Nanobody design against a TusA family sulfurtransferase

The target was a TusA family sulfurtransferase from Cyanobacteriota, possibly a single domain of the full protein. The site was a helical surface and the loop that precedes it, and the binder was a 118-residue nanobody. Nothing was tested at the bench, so all structures and changes in binding described here are computed predictions.

Target sequence: MPNPDLDLRGVPCPLSFVRAKLYLEQVPTGTQTVLWVDLGEPVEQVPHSLRTDGYGVAVTPAVDYGVLTVQKS

Starting nanobody: EVQLQESGGGLVQAGGSLRLSCAASGSISKIALWGWYRQAPGKQREVVAVIASGGGTYYVDSVKGRFTISRDNAKNTVYLQMNSLKPEDTAVYYCNVSLTLNRDDGEWGKGTLVTVSS

In silico complex, binder last:
């Protein structure tokens, strides 16, 4: 199983979104970042919040978590 | 390893102010995120404010404009300035640090009690 750039499984909202945002603020523009989040609230709210902040986000389900591929343009 | 010592809690009347401090010792250069959390009796622990090593901050909506998180790198200490305190701010306040932004990668303080009387 590949490793994510940031693993947020077990981290509830809003902290999951907060950690994702803080991580992404420090990556270079043009970077694609892979996050893992819990199913339920995080897999729905984190992409929504990141898209609101201007990130491109693709969501791919795994068995027990969500995979977010985040583009910082 | 990082060890945490909180201080600054106490009893204060509504409208008052307190400043919480959390002093860290150990491998402080590896800390990615400092945070204050609180737990009221019978409630789940909730995030109050966090500050990242890069300077970014987050506050829960109920404390925005009233609480300020700050860091003093020279003293290896994070502060929570709490103004305009309300009875609903009554809780045990915990300091937390995360070595990275990944899950399960941090240390917790023992907590400091804040009681806000009406």
């Amino acid at each position: 199983m590949p490793n994510p750039d940031l693993d947020l499984r077990g981290v509830p909202c809003p902290l999951s979104f907060v950690r994702a945002k803080l991580y992404l603020e420090q990556v270079p523009t043009g970077t694609q970042t892979v996050l893992w989040v819990d199913l339920g609230e995080p897999v729905e709210q984190v992409p929504h919040s990141l898209r609101t902040d201007g990130y491109g986000v693709a969501v791919t389900p795994a068995v027990d978590y969500g995979v977010l591929t985040v583009q910082k343009s | 390893e990082v060890q945490l010592q909180e201080s600054g809690g106490g009893l204060v009347q509504a409208g008052g102010s307190l400043r919480l401090s959390c002093a860290a010792s150990g491998s402080i250069s590896k800390i990615a995120l400092w945070g204050w959390y609180r737990q009221a009796p019978g409630k789940q622990r909730e995030v109050v404010a966090v500050i990242a090593s890069g300077g970014g901050t987050y506050y829960v909506d109920s404390v925005k404009g009233r609480f300020t998180i700050s860091r003093d790198n020279a003293k290896n200490t994070v502060y929570l300035q709490m103004n305009s305190l309300k009875p609903e701010d009554t809780a045990v306040y915990y300091c937390n640090v995360s070595l990275t932004l990944n899950r399960d990668d941090g240390e917790w303080g023992k907590g400091t009690l804040v009681t806000v009387s009406s």

Residues are numbered sequentially along each chain, not by an antibody scheme. The helical part of the site ran from Pro14 to Gln26 of the target, and the loop part from Asp5 to Val11. At the start, the binder's framework residues Tyr37 and Val47 rested on target Leu15 and Pro14, respectively. CDR2 lay against the helix, and CDR3 reached across to the loop, where binder Arg103 formed a salt bridge with target Asp7. Each round altered the current lead, the best design up to that point, and was compared with it.

Round 1 combined Gly54Thr in CDR2 with Leu101Glu in CDR3, and the variant was predicted to bind far less strongly. Binder Gly54 had only grazed target Gln26, whereas Leu101 had lain against target Leu22 and Tyr23, its backbone hydrogen bonded to Arg19. The variant could not be placed reliably. A carboxylate on that nonpolar patch was a plausible cause, but the two replacements were not tested separately.

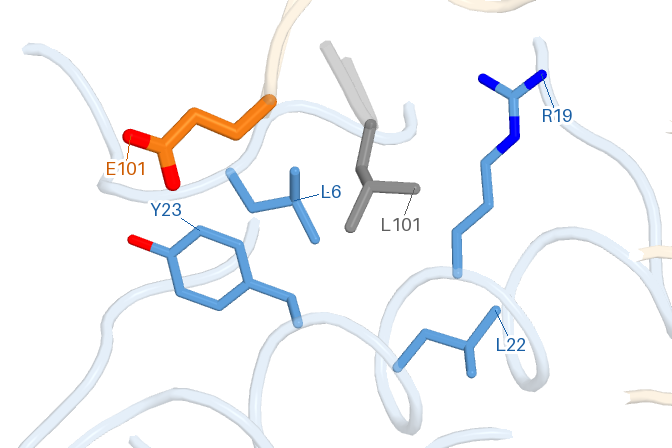
Leu101Glu laid onto the earlier pose near target Arg19, Leu22 and Tyr23, with the old side chain gray, the new one orange and target residues blue. Throughout, dashed lines are the polar contacts of just the one model drawn; only those that persist from model to model count as bonds in the text.

With Asn102Tyr in round 2, the binder's predicted hold loosened. This CDR3 asparagine had hydrogen bonded to the backbone of target Asp7 and, through its own backbone, to Arg19. No dependable pose emerged for the tyrosine, whose ring may have been too bulky beside the target's loop.

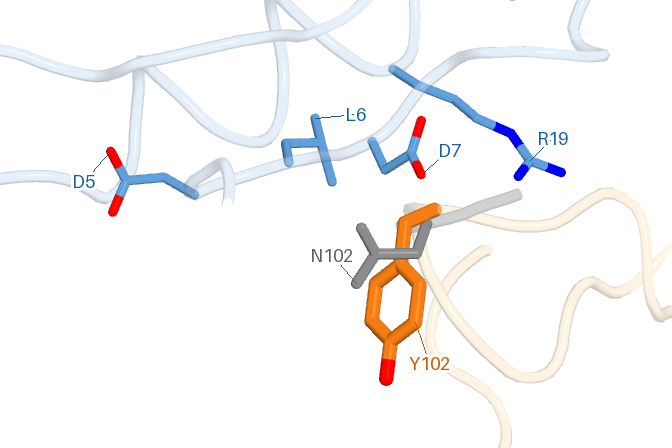
Asn102Tyr beside target Asp5, Leu6, Asp7 and Arg19.

Leu101Tyr, in round 3, amounted to an upgrade in predicted binding. The tyrosine kept leucine's contacts with target Arg19, Leu22 and Tyr23, reached Leu6 and hydrogen bonded to Gln26. A ring with a polar tip seemed to suit a hydrophobic patch bordered by an amide. Elsewhere, binder Leu33 settled against target Arg19, and binder Val50 against Val18 and Leu22. This variant became the current lead.

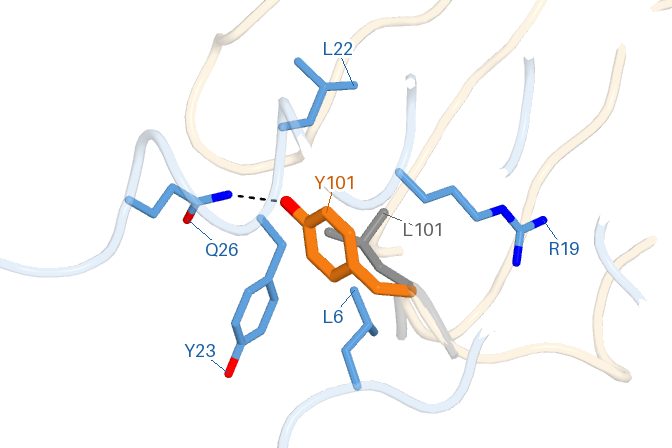
Leu101Tyr among target Leu6, Arg19, Leu22, Tyr23 and Gln26.

Judged against that lead, the Asn102Ser variant of round 4 had a modelled hold that was neither clearly firmer nor looser. Serine lost the hydrogen bond to target Asp7 but kept the backbone bond to Arg19, suggesting that the asparagine side chain contributed little. Asn102 stayed.

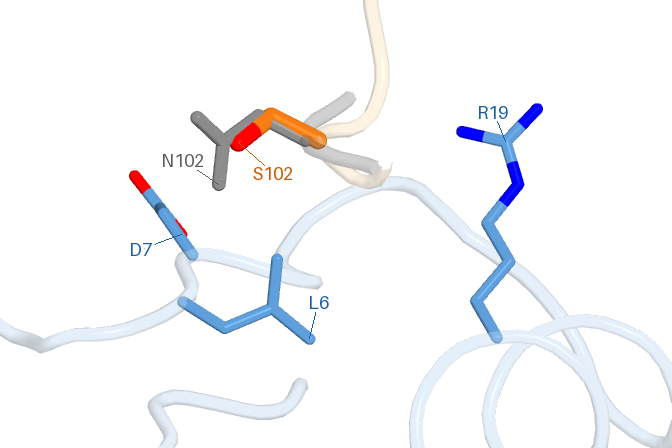
Asn102Ser beside target Leu6, Asp7 and Arg19.

Round 5 introduced Tyr58Trp in CDR2, and the computed outcome was an improvement. In the current lead, the tyrosine had contacted only target Val18. The broader indole spanned Pro14, Val18 and Lys21, probably burying more nonpolar surface, and binder Val47 regained its starting contact with Pro14. Trp58 was carried forward alongside Tyr101.

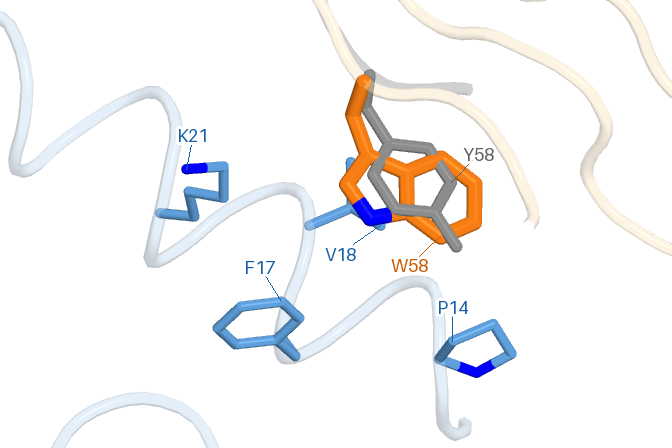
Tyr58Trp with target Pro14, Phe17, Val18 and Lys21.

In round 6, Val50Trp was predicted to leave the nanobody binding far less tightly. This CDR2 valine had fitted against target Val18 and Leu22, one helical turn apart. The variant had no convincing placement, most likely because an indole needed more room than the middle of the interface offered.

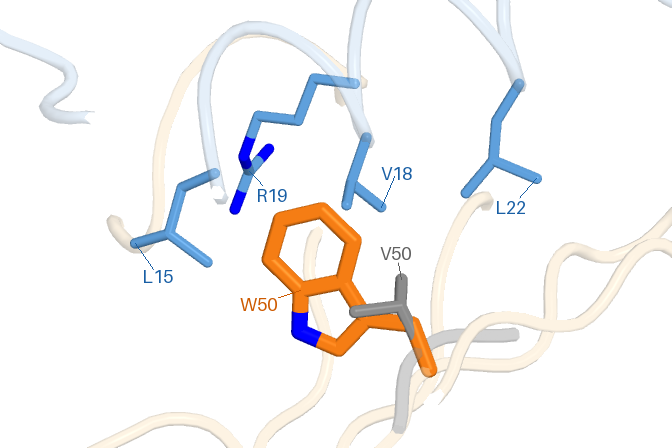
Val50Trp with target Leu15, Val18, Arg19 and Leu22.

The Gly56Ser variant of round 7 was expected to bind less strongly. The CDR2 glycine had just brushed target Leu22 and Glu25. Serine gained a hydrogen bond to Glu25, but binder Val47 came away from target Pro14. A bond at the rim competes with water and may not have repaid the lost packing.

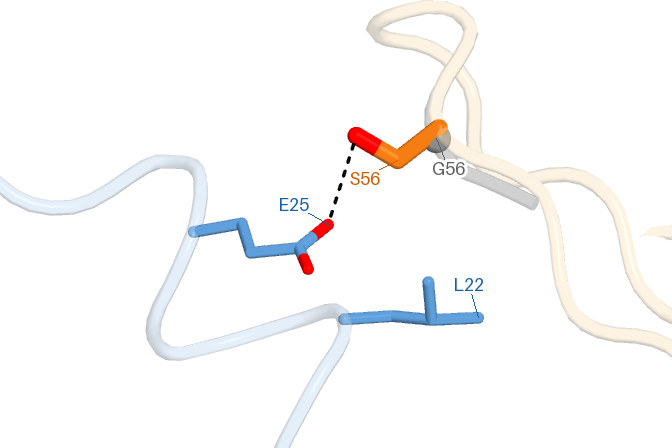
Gly56Ser near target Leu22 and Glu25.

With Leu33Thr in CDR1 and Thr100Ser in CDR3, made together in round 8, the modelled hold loosened greatly. Binder Leu33 had leaned on target Arg19, while Thr100 had scarcely reached it. Neither new residue kept a consistent target contact, and a new backbone hydrogen bond from binder Arg103 to Arg19 did not compensate. Losing the leucine was the likelier cause, though this pair could not establish that.

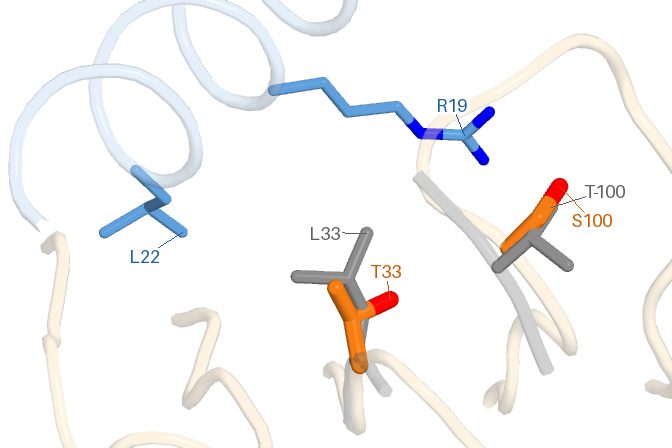
Leu33Thr and Thr100Ser near target Arg19 and Leu22.

Round 9 made the reversion Tyr101Leu, a downgrade in predicted binding. Leucine retained the contacts with target Arg19, Leu22 and Tyr23 but fell short of Leu6. Binder Tyr37 and Val50 also lost their packing against the helix, so the tyrosine appeared to help seat the wider interface.

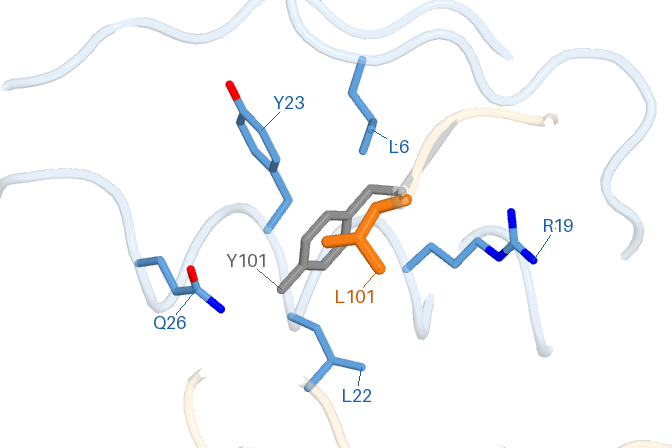
Tyr101Leu among target Leu6, Arg19, Leu22, Tyr23 and Gln26.

Compared with the current lead, the Leu33Ser variant of round 10 had a far looser predicted hold. The packing against target Arg19 disappeared, this time with no second replacement involved. Arginine has a hydrocarbon stem beneath its charged tip, which leucine could presumably cover and a short polar side chain could not.

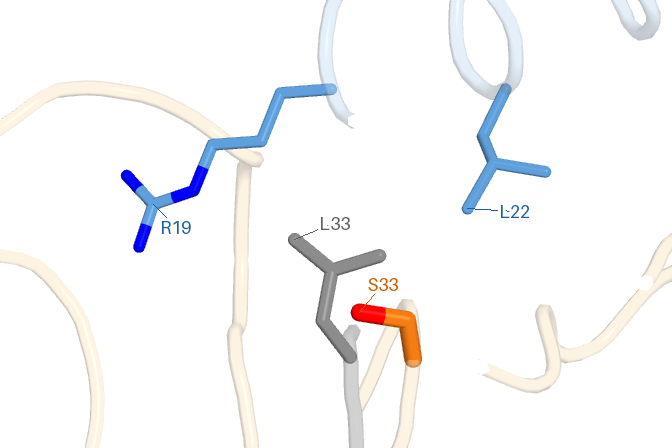
Leu33Ser near target Arg19 and Leu22.

Round 11 brought Ala52Leu in CDR2, and the result was a steep decline in computed binding. The alanine methyl had sat directly against target Leu22, and with leucine no reliable complex was found. Three extra carbons probably crowded a spot where the chains already met.

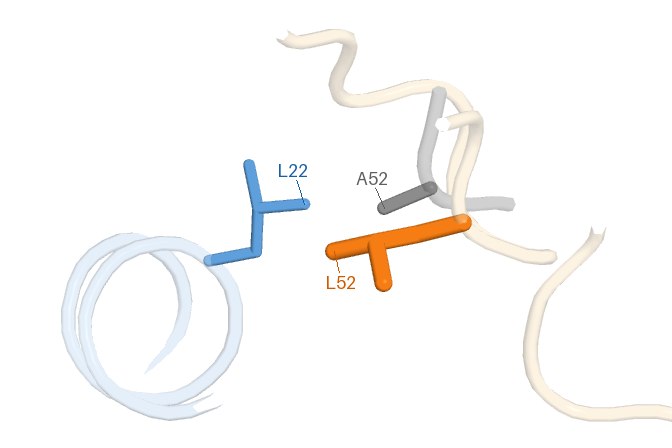
Ala52Leu beside target Leu22.

According to the prediction, Leu33Asp in round 12 left the nanobody binding much less tightly. An acid near target Arg19 might have offered a salt bridge in place of leucine's packing, but the variant found no trustworthy pose. As with threonine and serine, the position seemed to miss leucine's nonpolar bulk.

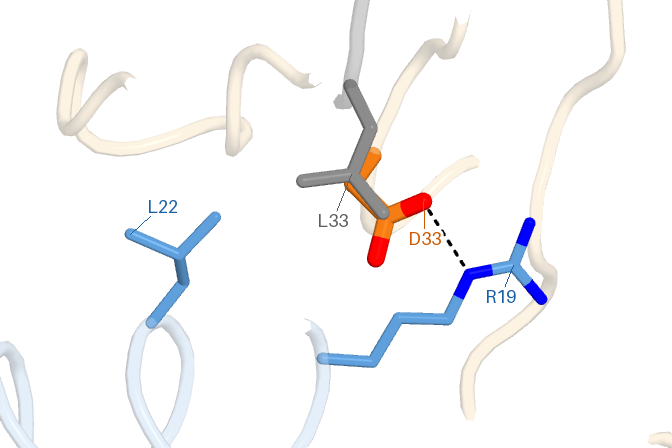
Leu33Asp near target Arg19 and Leu22.

The round 13 variant, with Gly56Ala in CDR2 and Asp104Ser in CDR3, was predicted to bind far less strongly. Before and after, binder position 56 only skimmed target Leu22 and Glu25, and position 104 only skimmed Arg19, so the contacts did not explain the loss. Glycine's backbone freedom may have mattered, as Gly56Ser also suggested, but neither replacement was isolated.

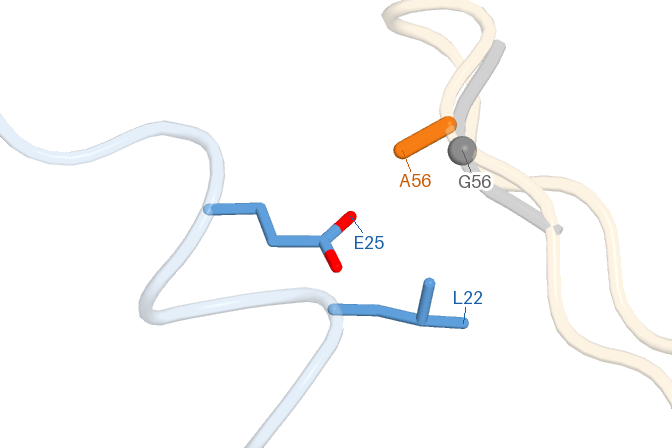
Gly56Ala near target Leu22 and Glu25.

With Tyr101Asp in round 14, the computed hold slackened sharply. The ring had covered target Leu6, Leu22 and Tyr23, and the variant could not be positioned with any certainty. Aspartate was probably both too short to span that patch and too costly to strip of water.

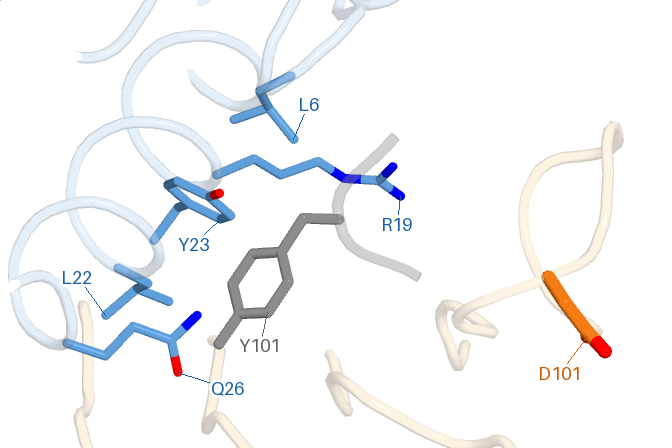
Tyr101Asp laid onto the earlier pose, with target Leu6, Arg19, Leu22, Tyr23 and Gln26.

Tyr101Lys, in round 15, counted as a severe downgrade in predicted binding. Again the ring's packing gave way to an uncertain pose. With both signs of charge faring badly, the simplest reading was that this patch preferred a neutral, largely hydrophobic partner.

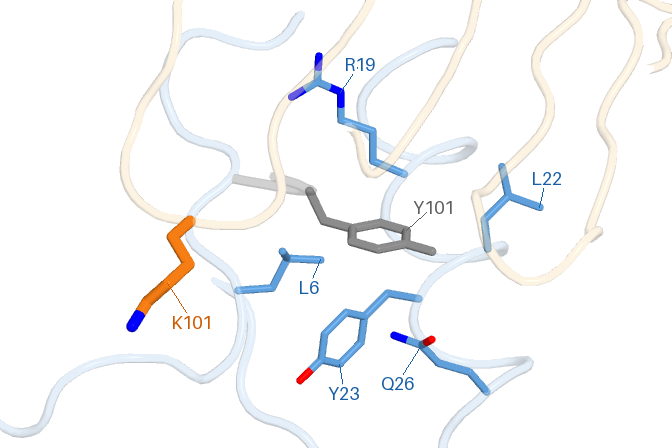
Tyr101Lys laid onto the earlier pose, with target Leu6, Arg19, Leu22, Tyr23 and Gln26.

Set against the current lead, the Val50Ser variant of round 16 had a much looser modelled hold. Serine hardly reached target Val18 and Leu22, where valine had packed. Binder Leu33 picked up Leu22, but Tyr37 left target Leu15, and Arg103 lost its packing and salt bridge with target Asp7. Together with Val50Trp, this pointed to a position needing a compact hydrophobic side chain.

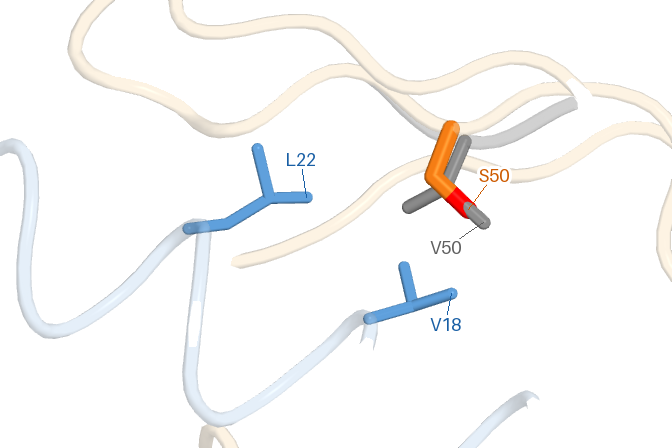
Val50Ser beside target Val18 and Leu22.

Round 17 paired Ala52Ser with Asp104Gly, and the outcome was an improvement in predicted binding. Serine rested on target Leu22 as alanine had, and glycine, like aspartate, made only glancing contact with target Arg19. The contacts therefore offered no explanation. Glycine may have relaxed CDR3, but the credit could not be divided, and both replacements were kept.

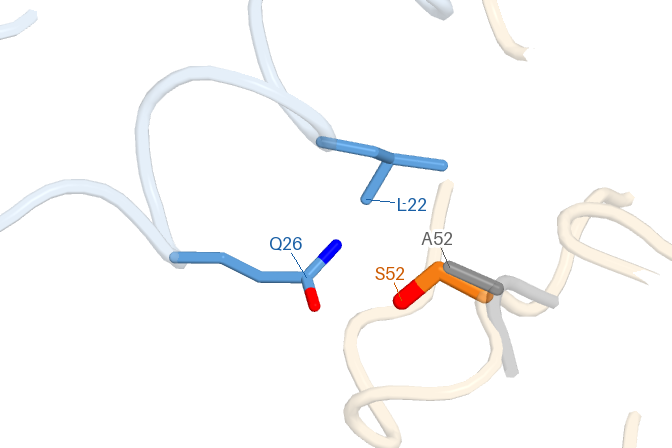
Ala52Ser near target Leu22 and Gln26.

That variant was the best design of the run. It carried Ala52Ser, Tyr58Trp, Leu101Tyr and Asp104Gly, had a confidently modelled interface, and was predicted to bind far better than the starting nanobody.

Final nanobody: EVQLQESGGGLVQAGGSLRLSCAASGSISKIALWGWYRQAPGKQREVVAVISSGGGTWYVDSVKGRFTISRDNAKNTVYLQMNSLKPEDTAVYYCNVSLTYNRGDGEWGKGTLVTVSS

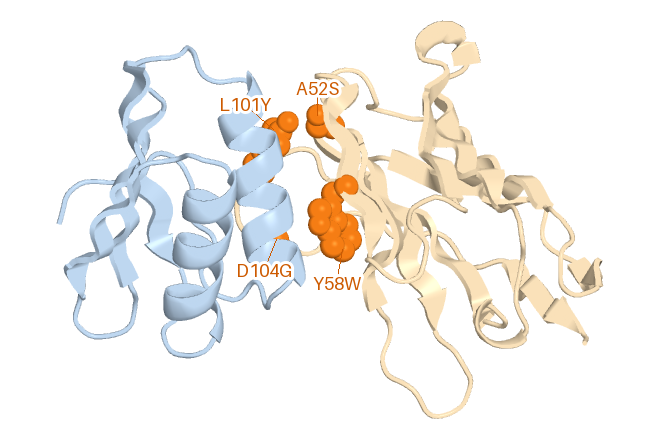
The final complex, with the target pale blue, the binder pale orange and the side chains that differ from the start as orange spheres.

For this target, the predictions favored a closely fitted, mostly nonpolar surface along the helix. Large aromatics suited its two ends, with binder Trp58 over target Pro14 and Val18, and binder Tyr101 over Leu22 and Tyr23, hydrogen bonding to Gln26 in some models. Between them, the preference was for leucine at binder position 33 against target Arg19, valine at 50 against Val18 and Leu22, and a small residue such as alanine or serine at 52. Framework Tyr37 and Val47 covered target Leu15 and Pro14, while binder Asn102 and Arg103 held the loop at Asp7, although serine served about as well at 102.

The predictions argued against charge at binder position 101, short polar residues at 33 or 50, and added bulk at 50, 52 or 102. They also favored leaving Gly56 alone, even when a replacement offered a new hydrogen bond.